The target was a DsrE family protein from a Xanthomonadales bacterium.

Target sequence: MKALIFVTENHLSANVQWQYDRVMALLSYDYDVSLVFMNEGVSQLQSKMWNILGLMEVNQVYVFESGNELNTRLEYEVITISEIKELIAQVDIVI

Starting binder sequence: SALEAEVLKAFRPLLAESRRIVAEVKKSKGGSGSKDGKAIVAKAKRDVRRDLRIFIFNAWEALRRVGDDDDAYDFLEELYKPVKAI

This is the structural model for those sequences.
Amino acid sequence: MKALIFVTENHLSANVQWQYDRVMALLSYDYDVSLVFMNEGVSQLQSKMWNILGLMEVNQVYVFESGNELNTRLEYEVITISEIKELIAQVDIVI
Amino acid sequence: SALEAEVLKAFRPLLAESRRIVAEVKKSKGGSGSKDGKAIVAKAKRDVRRDLRIFIFNAWEALRRVGDDDDAYDFLEELYKPVKAI
Repeated sequence: MKALIFVTENHLSANVQWQYDRVMALLSYDYDVSLVFMNEGVSQLQSKMWNILGLMEVNQVYVFESGNELNTRLEYEVITISEIKELIAQVDIVI
Repeated sequence: SALEAEVLKAFRPLLAESRRIVAEVKKSKGGSGSKDGKAIVAKAKRDVRRDLRIFIFNAWEALRRVGDDDDAYDFLEELYKPVKAI
């Protein structure tokens, strides 16, 4: 089961913990999870809460339209709009 | 830290049991090298690795509440190495 999650809200949003908990629940059910950090959500990579993804074997971490190098220990790939459209077509759930 | 010592104390028997489970599956199901036997062994490995990763996640949440996130990550990365090797 493949899930694609868009992280779009900044690190101060009340929804951050809710989304993080949902991602971890999907991983506990053995979902194949991809994350796209975009818009204000790119700032969440500063919070370090997502660093655990490396130990959860999540390798599909993407950043869309970041103009700056990010200070994070997460490995990520910069992704284009065309690649995002391909991801949307390939997954079972988009969140 | 004292919490790190408790995490490691709890982790060691879980890792040992995970290794024992996989070894038993290999002996009983994987000994022939058949496609079906290999798939059963692979599933057993995925199942025990997932359970150990869940333990590591729960430890991460506990450690980061009382300490530095980078220190918690570095400690747990060492526990993750043998999990990845299963």

Every structure and outcome described here was computed, not measured.

## Round 1: F57→H

With F57→H, the binder's predicted hold on the target loosened. F57, on the binder's second helix, had rested against the target's Y20, M24 and M56. Histidine kept the methionine contacts and formed a hydrogen bond to Y20, but its smaller, more polar ring probably suited this greasy patch less well. The starting sequence remained the working design.

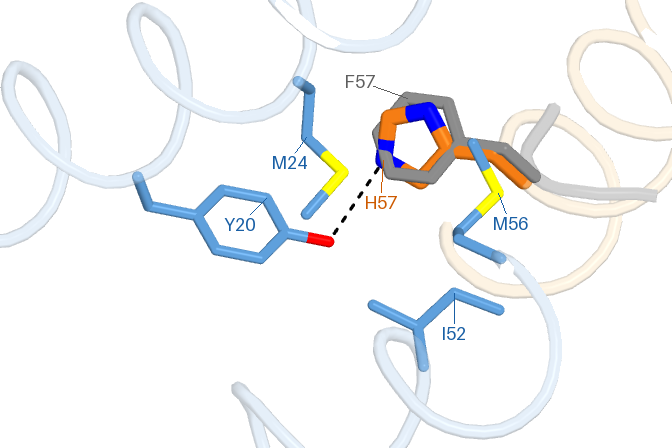
F57→H near target Y20, M24 and M56, with the old side chain in gray, the new one in orange and target residues in blue. Only one of the repeated predictions is pictured each time, with dashes for its possible hydrogen bonds; some don't hold up in repeat predictions, and the text doesn't count them.

## Round 2: Y80→G

Y80→G was roughly neutral for predicted binding. Y80, on the binder's third helix, had touched target L55 and E57 and hydrogen-bonded to the latter. Glycine made no lasting contact, but binder F57, L76 and K84 picked up target I52, L55 and E57 respectively, which may have compensated. The substitution was not kept.

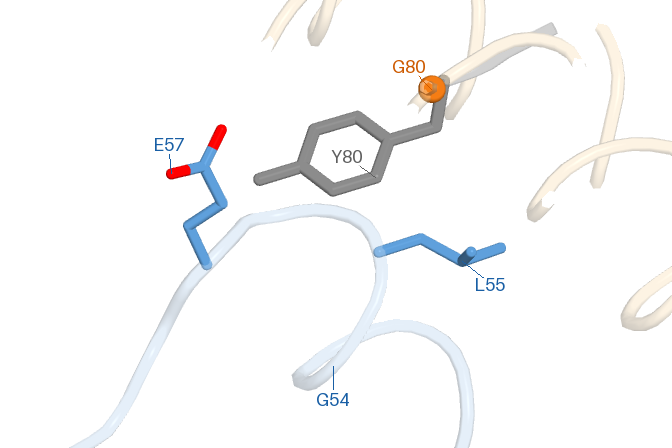
Y80→G beside target G54, L55 and E57.

## Round 3: Y73→H

Following Y73→H, predicted binding was reduced. The tyrosine, on the third helix, had lain against target N51, L55 and R73. The histidine variant could not be placed reliably on the target, so a loss of nonpolar contact is only a possible explanation. Tyrosine stayed.

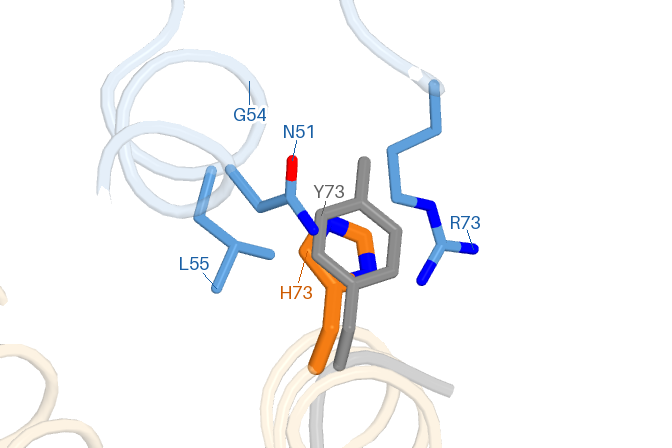
Y73→H with target N51, L55 and R73.

## Round 4: D70→E

The computed verdict on D70→E was much worse binding. Binder D70, early in the third helix, had formed salt bridges with target K48 and R73. Glutamate carries the same charge on a side chain one carbon longer, yet the variant had no convincing binding arrangement and was dropped. Charge alone was apparently not enough.

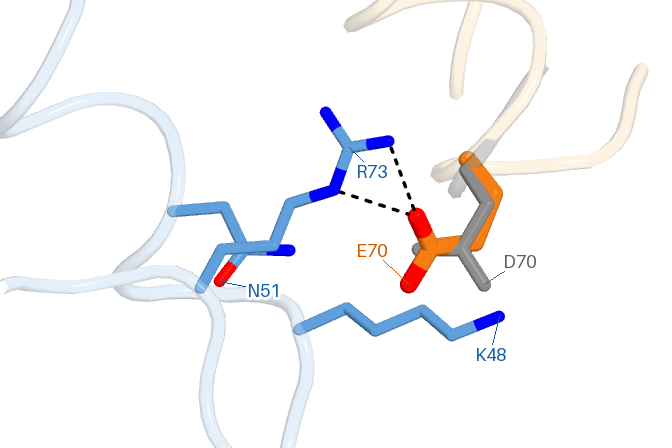
D70→E near target K48, N51 and R73.

## Round 5: Y73→L

In this binder, Y73→L boosted predicted binding. Leucine retained the contacts with target N51, L55 and R73 and also reached I52. Nearby, target R73 gained a backbone hydrogen bond with binder D70 and a salt bridge with binder E77. A compact, nonpolar side chain seemed to fit the hydrophobic surface while leaving room for the charged groups to pair up. This variant became the working design.

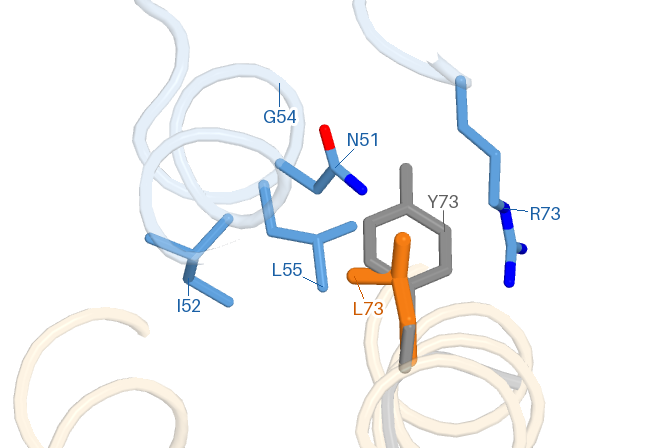
Y73→L among target N51, I52, L55 and R73.

## Round 6: F57→H

With F57→H, now made alongside L73, the binder's modelled grip weakened sharply. Phenylalanine had again covered target Y20, M24 and M56, and this time histidine left the binder's placement uncertain. As in round 1, the patch appeared to prefer a nonpolar ring, and F57 was retained.

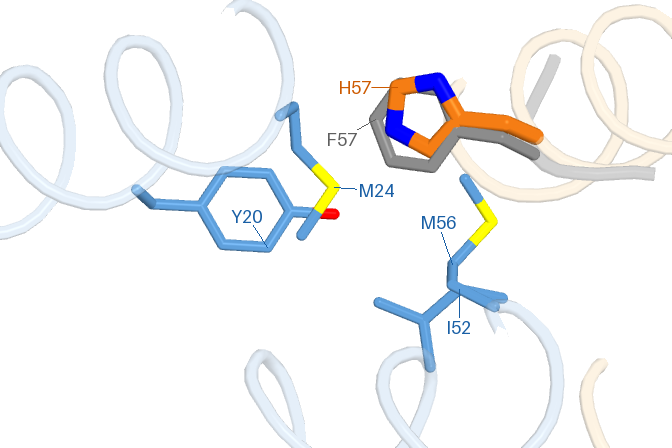
F57→H facing target Y20, M24, I52 and M56.

## Round 7: E77→K

E77→K was a large loss for predicted binding and was rejected. Binder E77, on the third helix, had leaned on target L55 and paired with target R73. Lysine only grazed L55 and lost the salt bridge, plausibly because it put a positive charge beside another. Farther away, binder R50 also lost its salt bridge to target D30.

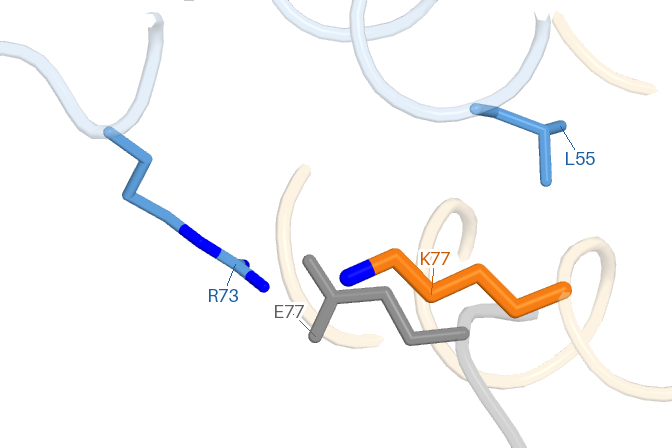
E77→K beside target L55 and R73.

## Round 8: L76→V

Following L76→V, predicted binding fell steeply, and no dependable complex emerged. Binder L76 had only brushed target L55, so its contacts do not explain the result. Valine is shorter and less comfortable in helices, and may have disturbed the third helix itself. Leucine stayed.

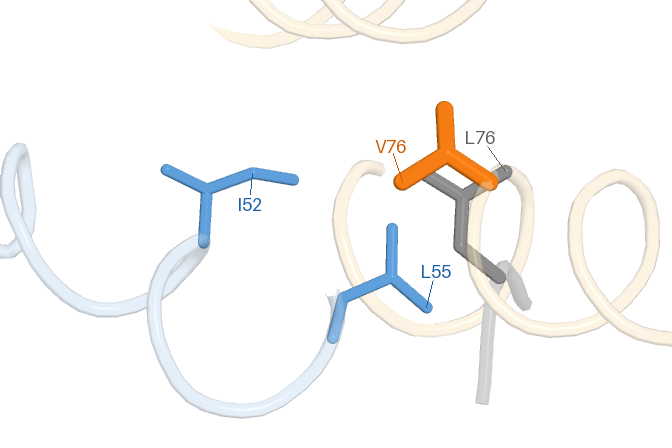
L76→V near target I52 and L55.

## Round 9: E77→Y

For E77→Y, the verdict was weaker predicted binding. Tyrosine preserved the contact with target L55 but, being uncharged, could not replace the salt bridge to target R73. That was the likely cost, and the working design kept its glutamate.

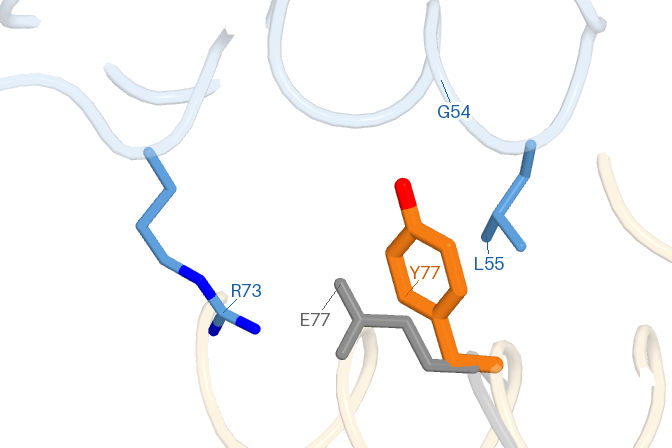
E77→Y with target G54, L55 and R73.

## Round 10: D70→M

In this binder, D70→M greatly reduced predicted binding and was discarded. Aspartate had held target K48 and R73 through salt bridges, with a backbone hydrogen bond to R73 as well. Methionine offers no charge to pair with them, which may be why the binder's position became uncertain.

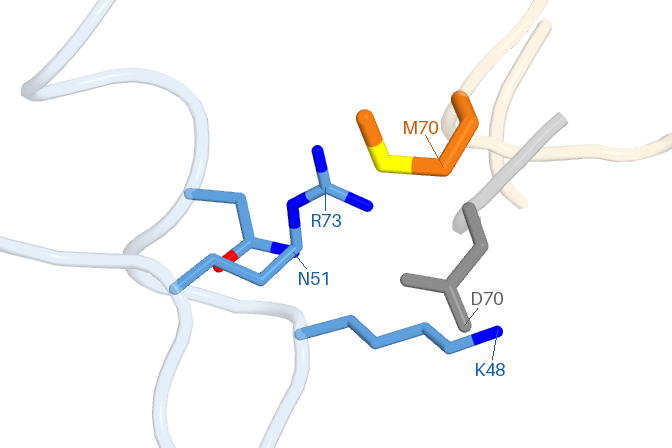
D70→M beside target K48, N51 and R73.

## Round 11: R53→V

With R53→V, the predicted hold on the target became far looser. Binder R53, on the second helix, had stretched along target M56 and E57 and formed a salt bridge with E57. The valine variant could not be positioned with confidence, perhaps for lack of arginine's reach and charge. Arginine was kept.

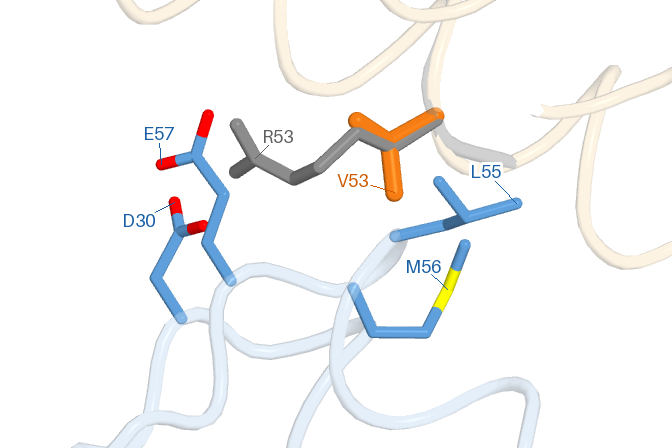
R53→V, with the variant laid onto the earlier design's pose, near target D30, M56 and E57.

## Round 12: D69→P

D69→P was a gain for predicted binding. Proline touched target K48 just as aspartate had, while binder E61 settled against target Y20. These small changes do not clearly explain the gain. Position 69 lies at the start of the third helix, where proline is often well tolerated, and its rigid ring may have steadied the neighbouring D70. P69 joined L73 in the working design.

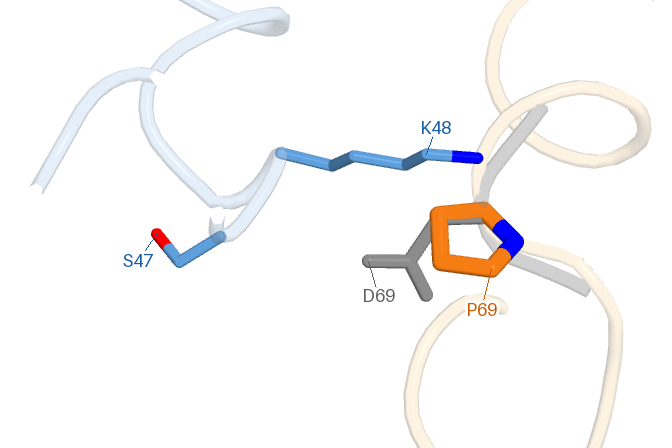
D69→P next to target S47 and K48.

## Round 13: Y80→N

Following Y80→N, modelled binding declined, so tyrosine stayed. Asparagine still met target L55 but lost the contact and hydrogen bond with target E57. That cannot be the whole explanation, since glycine gave up the same interactions at little cost in round 2. The compensating contacts seen in that earlier design did not appear here.

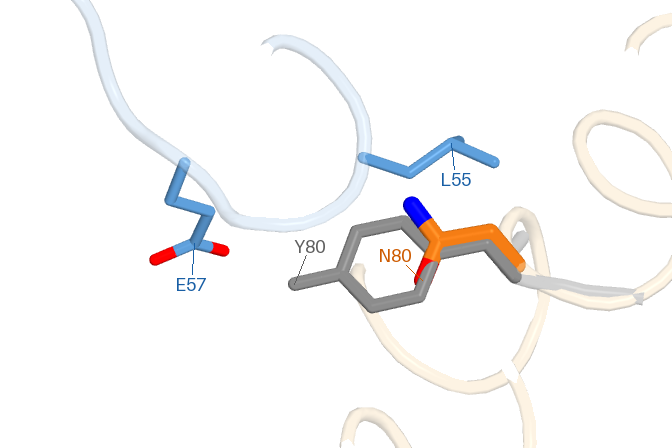
Y80→N near target L55 and E57.

## Round 14: L73→W

The predicted verdict on L73→W was far poorer binding. Tryptophan kept target N51 and I52 but traded L55 and R73 for K48. Elsewhere, binder R50 lost target D30 and binder R53 lost target M56, suggesting that the bulky ring had shifted the whole binder. Leucine was retained.

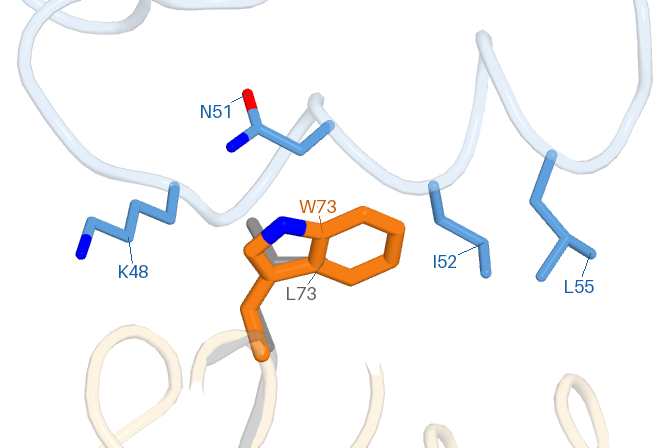
L73→W, with the old binder laid onto the new pose, among target K48, N51, I52 and L55.

## Round 15: R64→Y

In this binder, R64→Y lowered predicted binding and was set aside. R64, late in the second helix, had made only glancing contact with target Q17, Y20 and M49. Tyrosine sat more firmly against M49, so the contacts offer no clear reason for the decline.

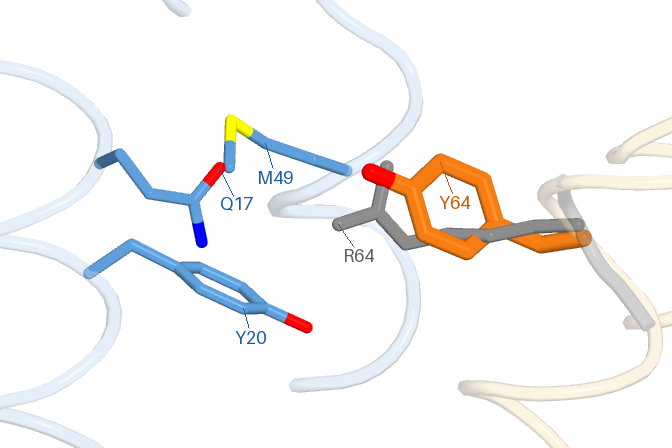
R64→Y near target Q17, Y20 and M49.

## Round 16: E77→M

With E77→M, the binder's expected hold slackened greatly. Methionine maintained contact with target L55, but the salt bridge to target R73 vanished, as did the one between binder R50 and target D30. Together with the lysine and tyrosine results, this pointed to a need for negative charge here. E77 stayed.

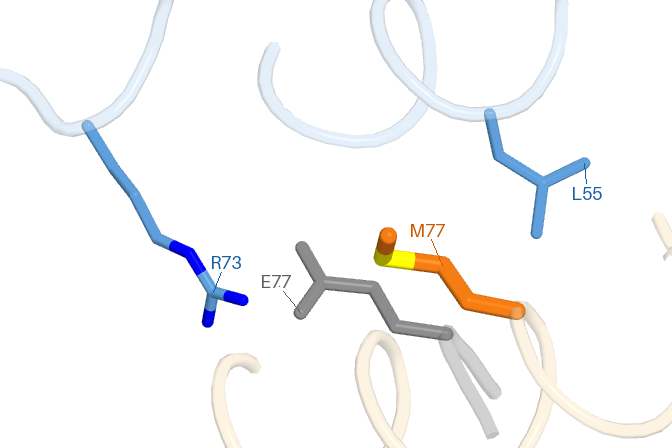
E77→M beside target L55 and R73.

## Round 17: R64→M

R64→M was a loss for predicted binding and was not adopted. Methionine nestled against target M49, which arginine had only skimmed, while binder E61 lost its close packing with target Y20. As with tyrosine, more contact with M49 did not help. Arginine's charge may have mattered in a way the contacts did not reveal.

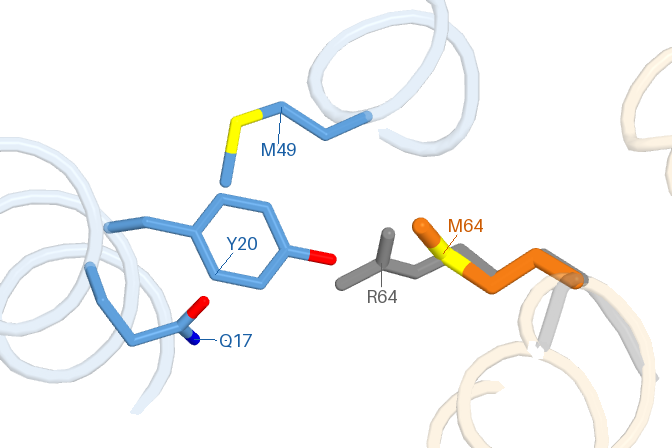
R64→M with target Q17, Y20 and M49.

## Round 18: L73→F

Following L73→F, predicted binding dropped sharply. Phenylalanine touched target N51, L55 and R73 but missed I52. Target R73 also lost its backbone hydrogen bond with binder D70 and its salt bridge with binder E77. These were the very interactions gained in round 5, suggesting that leucine's shape mattered beyond its hydrophobicity. The working design was unchanged.

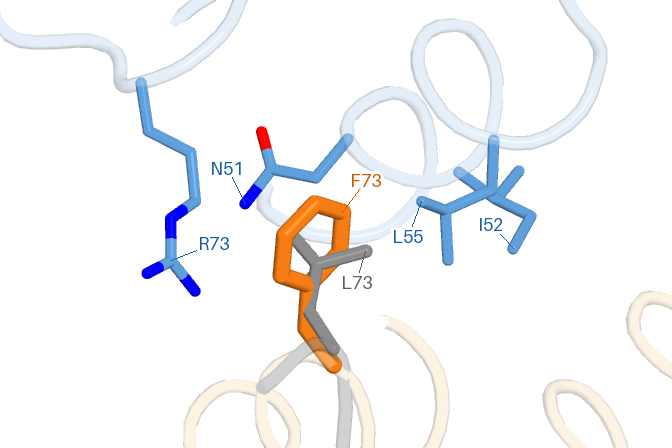
L73→F among target N51, I52, L55 and R73.

## Round 19: D70→W

For D70→W, the computed verdict was much weaker binding, with no trustworthy placement on the target. A large, neutral ring cannot reproduce aspartate's salt bridges to target K48 and R73. Given the glutamate and methionine results, the site probably needed both negative charge and a short side chain. D70 remained.

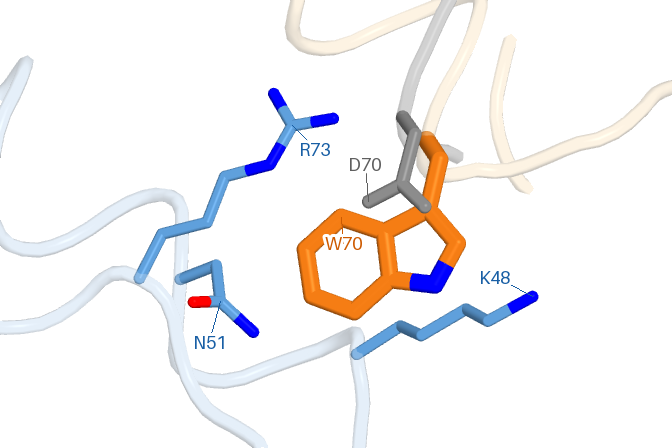
D70→W near target K48, N51 and R73.

## The final design and its lessons

The best design carried Y73→L and D69→P. It was predicted to bind far better than the starting design, with a confidently modelled interface.

Final binder sequence: SALEAEVLKAFRPLLAESRRIVAEVKKSKGGSGSKDGKAIVAKAKRDVRRDLRIFIFNAWEALRRVGDPDDALDFLEELYKPVKAI

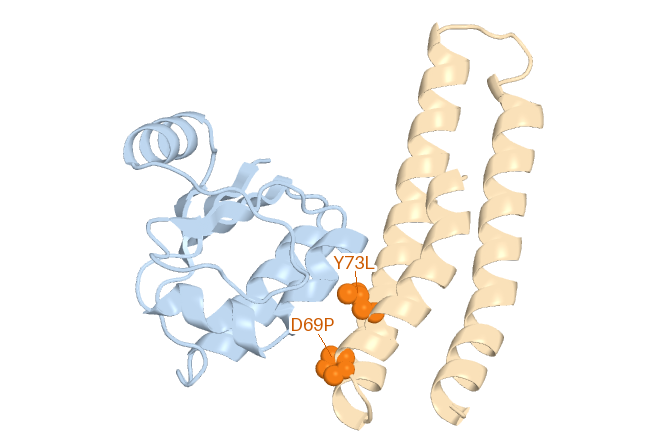
The whole final complex, with the target in pale blue, the binder in pale orange and the side chains changed by Y73→L and D69→P as orange spheres.

The predictions favored a nonpolar centre bordered by matched charges. On the binder's second helix, that meant phenylalanine at 57 against target Y20, M24 and M56, and a long arginine at 53 along target M56 and E57. Binder R50 paired with target D30, I54 met target S28, and W60 and E61 hydrogen-bonded to target Y20, though these positions were never varied.

On the third helix, the predictions favored leucine at 73 against target I52 and L55, and proline at 69. Acidic binder residues surrounded target R73: a short aspartate at 70 that also reached target K48, glutamate at 77, and the untested D74. Binder position 80 was less clear-cut, tolerating glycine in one design but not asparagine in another.

The changes to avoid, by these predictions, were aromatic rings at binder position 73, histidine at 57, a longer or neutral side chain at 70, and loss of the negative charge at 77. Valine at 53 or 76 was also disfavored, as was trading the arginine at 64 for more nonpolar contact.